User: The target is the RQC P-site tRNA stabilizing factor from the Terrabacteria group.

Target sequence: MRLDKWLKVSRLIKRRTVANEACDNARVTANGRPVKASYDVKAGDVLELRFGERTVKVEVLSVAEHVGKAGAPALYKELL

Starting nanobody, numbered sequentially: QVKLEESGGGSVQAGGSLRLSCAASGHSISSAIVGWFRQVPGKEREGVARIADGGSDTWYADSVRDRFTISQDNAKNTVYLQMNSLKLEDTAIYYCTLEPEDQEFSFPEDYVWGQGTQVTVSS

Co-folded model of the target and the binder:
Amino acid sequence: MRLDKWLKVSRLIKRRTVANEACDNARVTANGRPVKASYDVKAGDVLELRFGERTVKVEVLSVAEHVGKAGAPALYKELL
Amino acid sequence: QVKLEESGGGSVQAGGSLRLSCAASGHSISSAIVGWFRQVPGKEREGVARIADGGSDTWYADSVRDRFTISQDNAKNTVYLQMNSLKLEDTAIYYCTLEPEDQEFSFPEDYVWGQGTQVTVSS
Repeated sequence: MRLDKWLKVSRLIKRRTVANEACDNARVTANGRPVKASYDVKAGDVLELRFGERTVKVEVLSVAEHVGKAGAPALYKELL
Repeated sequence: QVKLEESGGGSVQAGGSLRLSCAASGHSISSAIVGWFRQVPGKEREGVARIADGGSDTWYADSVRDRFTISQDNAKNTVYLQMNSLKLEDTAIYYCTLEPEDQEFSFPEDYVWGQGTQVTVSS
């Protein structure tokens, strides 16, 4: 699944255009490497998202496409 | 300011039932994602159940599916967690959470959190 789509489906970044821009501005890394919006996200990937001075780290648990708002956070696990 | 007031916790024998309530003020639950997390001391917190889209979208953790039911009363701005067939492993502090739908970035750390209510299941 494309990274920009997965960020939207997981609701980590709710608008796909915002998710795409974050990737294009190198604000997202996968497994320590900056990645583009087209990166193929897999279960087990460790993503870091940078928003200003804040960095958020998650492990991808699932890449399911059909997830409601209530279930979206189950697609990932927060990492410290 | 958004506030959450949890109630309904307590002690119960295994196989028993409890109903948790979460009354929200300062935000409508019908335009939010509301849910329950639980935490056992010494372990990471885990999501239990969530409700969204005015009650039409629900999610349950596999460990509670078919035993717990999340519901809401929009007129009272209150979310409920009906907990049936309780097990020893359900013993935890239960937290109500609210995520406003209009936020661009959504992380559990950024939700509104209640103060928690203890649920204790004994044999």

Model: The structures, and whether each mutation helps or hurts binding, are computed predictions that no measurement has confirmed.

User: What happens with D to L at position 53 in CDR2 and F to G at 107 in CDR3?

Model: Predicted binding stays about level, so the start remains the running best. L53 still touches target K69 but cannot form the salt bridge, and G107 gives up packing against target L12 and V56. New contacts elsewhere, including binder I33 against target R11, may compensate.

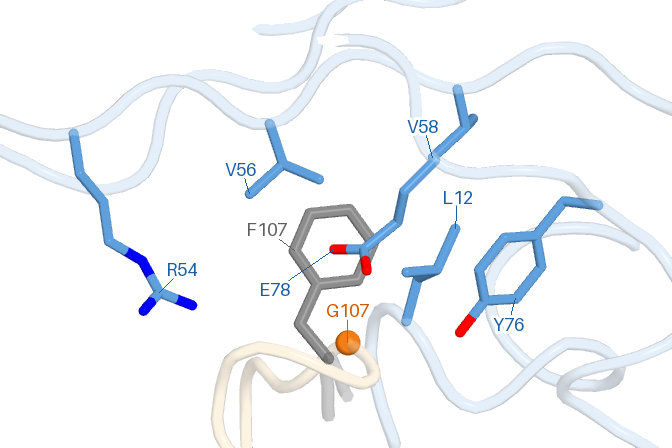
F to G at 107 near target L12 and V56, with the old side chain gray, the new orange and target residues blue. Each close-up shows one of several predicted models, with close polar atoms joined by dashes; the discussion ignores those that don't recur across predictions.

User: And D to E at position 102, in CDR3?

Model: No real change in binding is expected. Neither acid makes lasting contact with the target, and D102 stays.

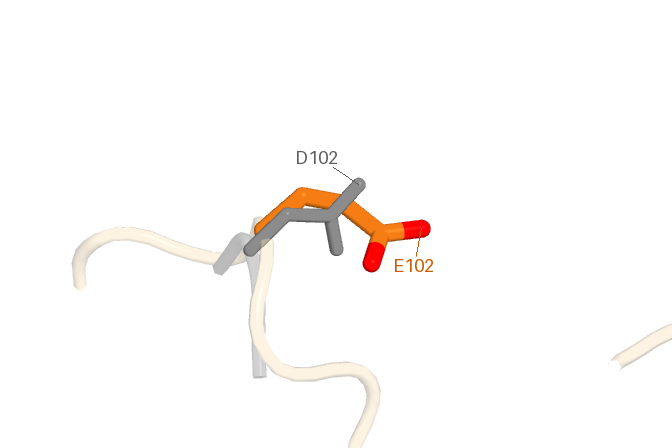
D to E at 102, with no target residue close enough to draw.

User: What about F to Y at 107 with E to S at 109, both in CDR3?

Model: This candidate is expected to be a stronger binder and becomes the running best. Y107 keeps the packing on target L12 and V56, adds V58 and E78, and hydrogen-bonds to the K57 backbone. S109 loses a salt bridge to target R54 but removes a negative charge beside target E78. Either mutation could be responsible.

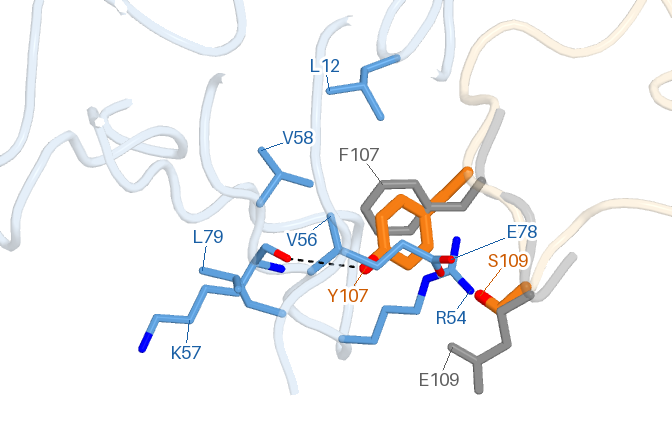
F to Y at 107 and E to S at 109, near target V56, K57 and E78.

User: How does S to T at 106 in CDR3 fare?

Model: It should bind about as well, and S106 stays. Both residues pair backbone to backbone with target L12. Threonine adds hydrogen bonds to target K14 and the R11 backbone, without evident benefit.

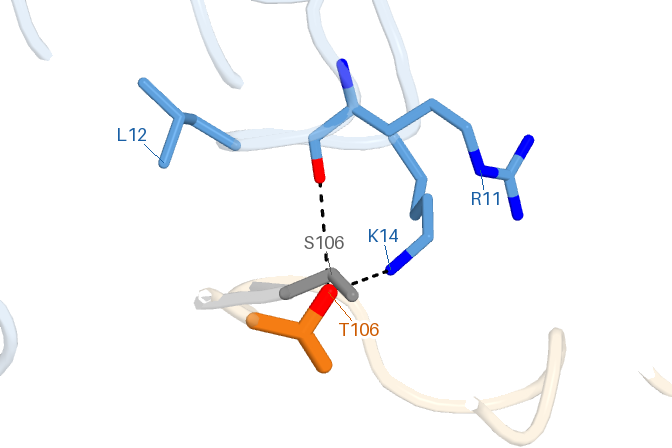
S to T at 106, near target R11, L12 and K14.

User: F to M at 105 in CDR3, with S to K at 109?

Model: The prediction is essentially unchanged, so neither is kept. F105 lies against target I13, V18 and F51, while methionine, also hydrophobic, retains only F51. K109 merely grazes target E78.

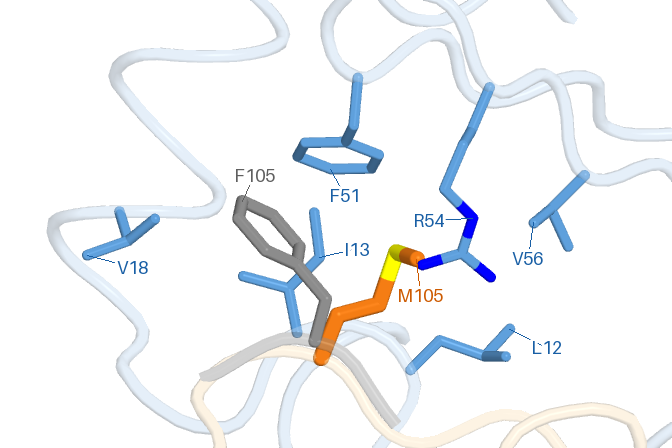
F to M at 105, near target I13, V18 and F51.

User: P to R at 108 in CDR3, with S to E at 109?

Model: A weaker binder is expected. R108 keeps proline's contact with target E78 but loses Y76. E109 brings back the acid without its bridge to target R54, and binder framework residue R45 loses its bridge to E78.

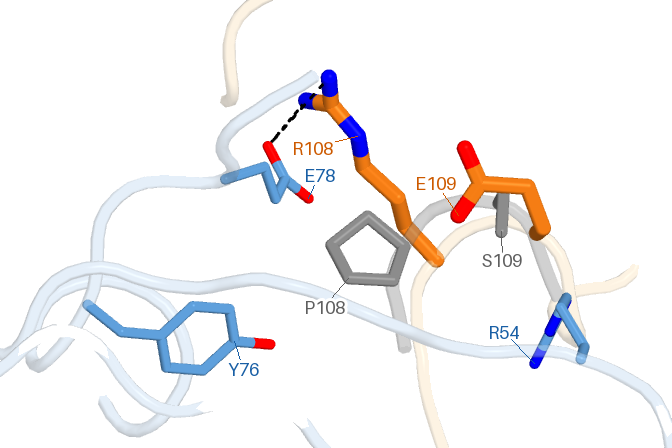
P to R at 108 and S to E at 109, near target R54, Y76 and E78.

User: E to I at 99 and P to R at 100, in CDR3?

Model: Modelled binding is about the same, and the running best stands. I99 trades salt bridges with target R11 and K14 for packing on P73, while R100 loses a backbone hydrogen bond to K14. The gains may offset the losses.

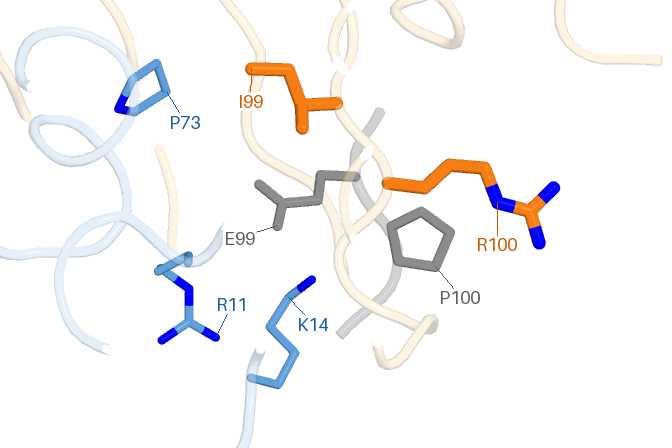
E to I at 99 and P to R at 100, near target R11, K14 and P73.

User: F to R at 105, with Y to F at 107?

Model: The pair is expected to make a weaker binder. R105 puts a charge against hydrophobic target I13 and F51 and loses V18. Lacking the hydroxyl, F107 cannot hydrogen-bond to the target K57 backbone. Binder S106 also loses its pairing with target L12.

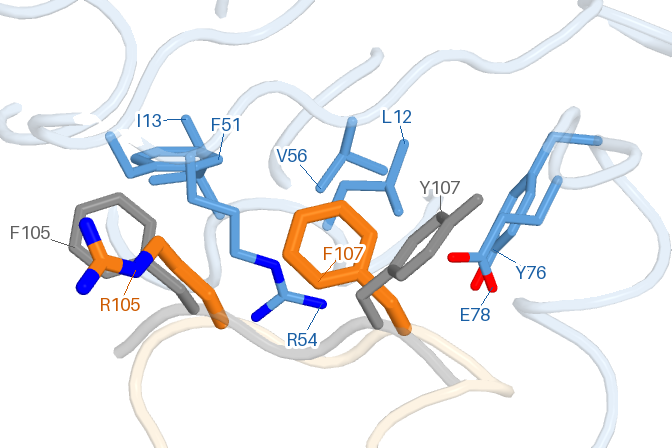
F to R at 105 and Y to F at 107, near target L12, I13 and F51.

User: R to M at 50 in CDR2, with E to S at 104 in CDR3?

Model: This is expected to be a much weaker binder. M50 loses arginine's hydrogen bonds to the backbone of target K69 and A70, and its packing on P73. S104 keeps the backbone pairing with target K14 but loses the R15 salt bridge and the V18 contact. Two likely anchors go at once.

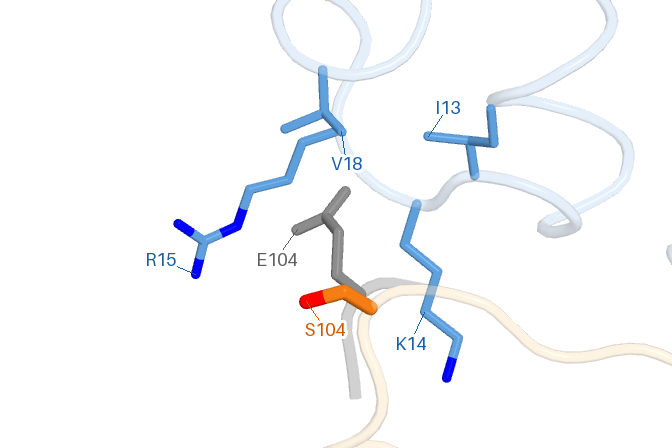
E to S at 104, near target K14, R15 and V18.

User: F to L at 105, with S to W at 109?

Model: Predicted binding falls sharply. L105 leaves target I13 and F51 and only brushes R15 and V18, while W109 settles against F51, R54 and V56. The bulky tryptophan may displace the loop from its earlier fit.

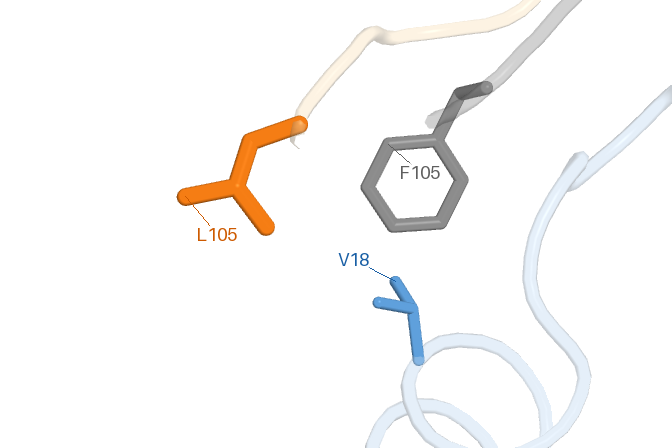
F to L at 105 near target V18, with the old binder laid onto the new pose.

User: I to D at 33 in CDR1, with S to Y at 106?

Model: Expect a far weaker binder. D33 gains a salt bridge to target K69 but stops packing on R11, and Y106 adds nothing to the backbone pairing with target L12. Binder R45, R50 and D57 each lose a contact, suggesting a wider disturbance.

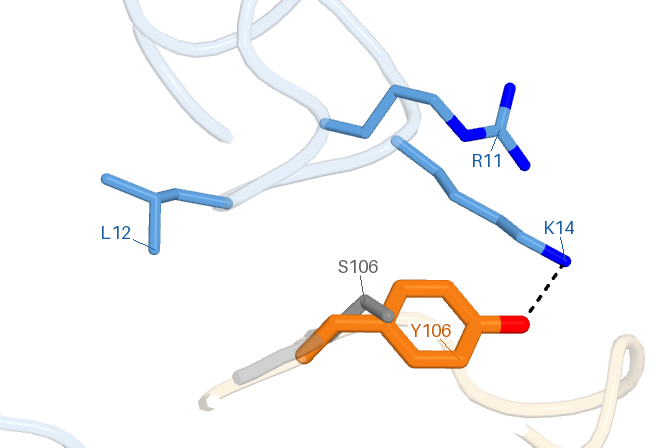
S to Y at 106, near target R11, L12 and K14.

User: Y to A at 107, with P to H at 108?

Model: The result is expected to be a stronger binder, and it becomes the running best. A107 gives up tyrosine's extensive contacts, but H108 packs against and hydrogen-bonds to target P73 and Y76. Binder S109 now hydrogen-bonds to target E78, and S106 to K14. Removing the ring may let the loop sit better.

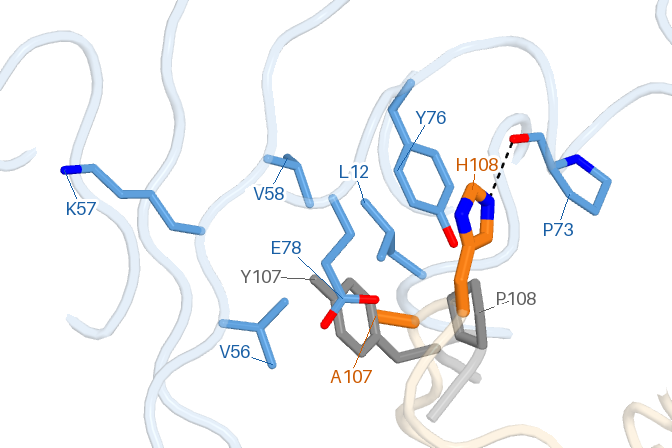
Y to A at 107 and P to H at 108, near target V56, P73, Y76 and E78.

User: I to F at 33, with S to K at 109?

Model: A much weaker binder is predicted. F33 touches target R11 and K69, as isoleucine does, but binder D53 loses its bridge to K69. K109 reaches the target T55 backbone and loses serine's side-chain hydrogen bond to E78. Lysine is tolerated in an earlier candidate, so the cost may come from F33 or the changed loop.

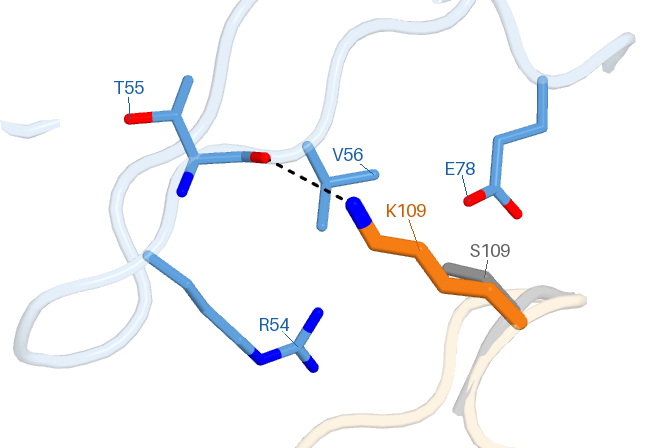
S to K at 109, near target T55 and E78.

User: A to F at 107, with S to G at 109?

Model: Together they are expected to give a weaker binder. F107 packs against target L12, L49, F51 and V56, but G109 loses the hydrogen bonds to E78, and binder I33, E99 and E101 let go of target R11. The extra packing apparently cannot make up for this.

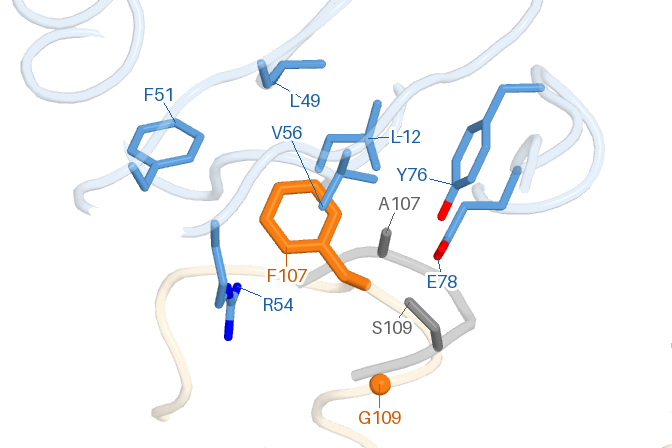
A to F at 107 and S to G at 109, near target L12, F51, V56 and E78.

User: A to W at 52 in CDR2, with D to W at 110 in CDR3?

Model: This candidate is expected to be a far weaker binder. W52 adds target K69 to its A70 contact, but binder R50 loses its hydrogen bond to A70. W110 exchanges the salt bridge with target R54 for packing on F51, R54 and V56. Bulk seems a poor substitute for these polar contacts.

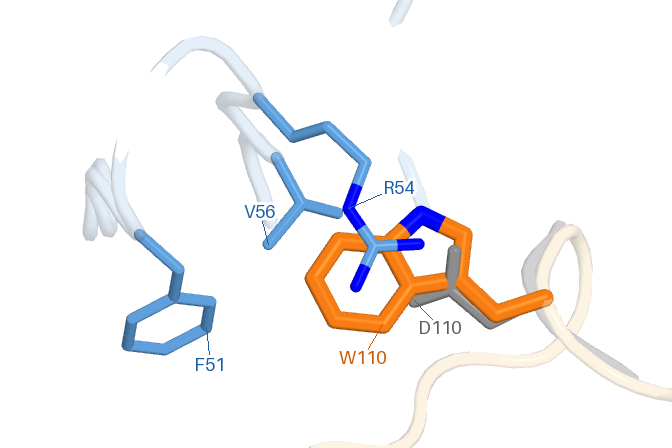
D to W at 110, near target F51, R54 and V56.

User: What about A to Y at 107 alone?

Model: Expected binding drops greatly. Tyrosine now hydrogen-bonds to target R54 and packs on R54, V56 and E78, without its earlier K57 bond. Binder H108 loses a backbone hydrogen bond to target Y76. With histidine next door, alanine is clearly preferred, perhaps because the ring shifts the loop.

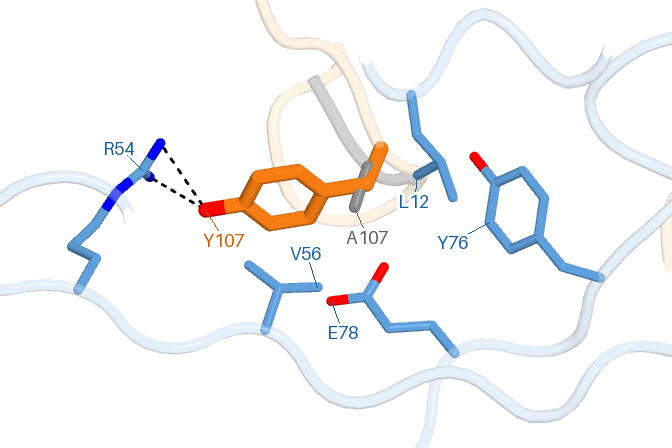
A to Y at 107, near target R54, V56 and E78.

User: And H to P at 108 alone?

Model: A stronger binder is expected, making this the running best. Proline gives up histidine's hydrogen bonds and simply packs on target Y76 and E78. Binder R45 regains its bridge to E78, and R50 its hydrogen bond to the target K69 backbone. Proline's rigidity may hold the loop in a favorable shape.

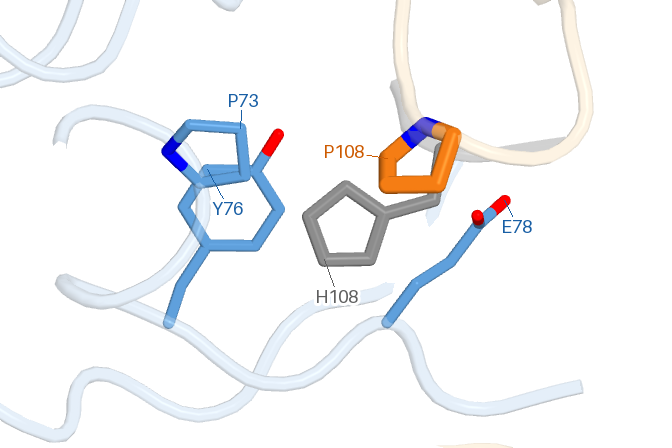
H to P at 108, near target P73, Y76 and E78.

User: A to H at 107, with D to L at 110?

Model: The prediction is a weaker binder. H107 packs on target V56 and hydrogen-bonds to E78, but L110 loses the R54 salt bridge and finds no replacement. Binder framework residues E44 and R45 also lose their bridges to target K77 and E78.

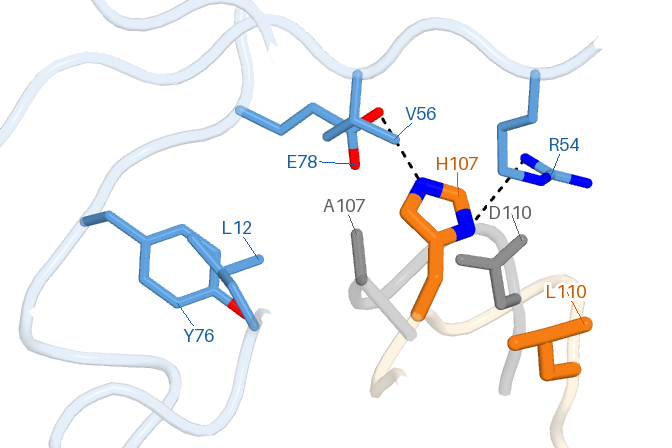
A to H at 107 and D to L at 110, near target R54, V56 and E78.

User: E to G at 104, with F to Y at 105?

Model: This pair is expected to yield a weaker binder. G104 retains only the backbone pairing with target K14, losing the R15 salt bridge. Y105 keeps target I13 and F51, but neither residue now touches V18.

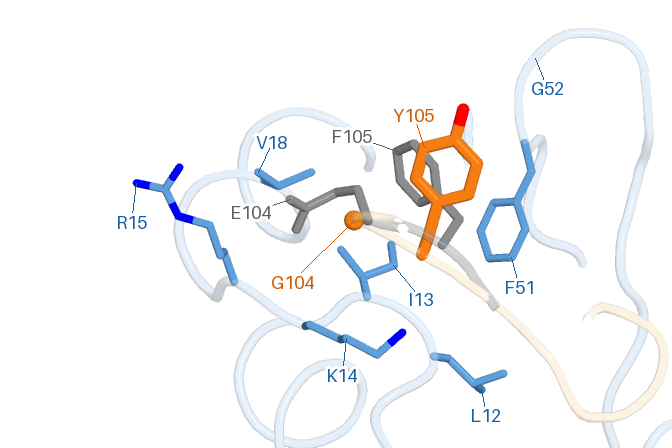
E to G at 104 and F to Y at 105, near target R15, V18 and F51.

User: Which design comes out best, and what does this target want from a binder?

Model: The best carries F to A at 107 and E to S at 109, with the original P108 restored. It is expected to be a much stronger binder than the start, and its interface is confidently modelled.

Final sequence: QVKLEESGGGSVQAGGSLRLSCAASGHSISSAIVGWFRQVPGKEREGVARIADGGSDTWYADSVRDRFTISQDNAKNTVYLQMNSLKLEDTAIYYCTLEPEDQEFSAPSDYVWGQGTQVTVSS

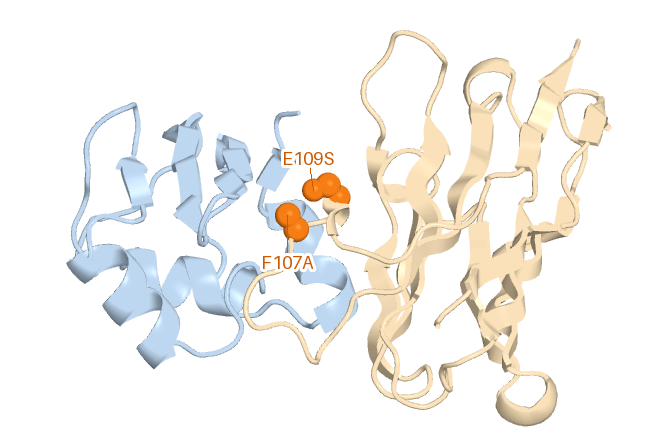
The final complex, with the target pale blue, the binder pale orange and side chains that differ from the start as orange spheres.

The predictions favor acids facing the target's basic residues: binder E104 at R15, D110 at R54, and E99 and E101 around R11, K14 and K69, though E99 appears replaceable. In CDR2, R50 and D57 hydrogen-bond to the backbone of target K69 and A70, with W59 packing alongside.

In CDR3, they favor a hydrophobic side chain at 105 against target I13, V18 and F51, preferably phenylalanine or methionine. They also favor a small residue at 106 beside target L12, alanine at 107, proline at 108 against target Y76, and serine at 109 to hydrogen-bond with target E78.

They disfavor returning a ring to 107 once alanine is there, even when it adds contacts. Other things to avoid, though seen only in paired mutations, are an acid at 109, tryptophan at 52, 109 or 110, and replacing I33, R50, E104 or D110.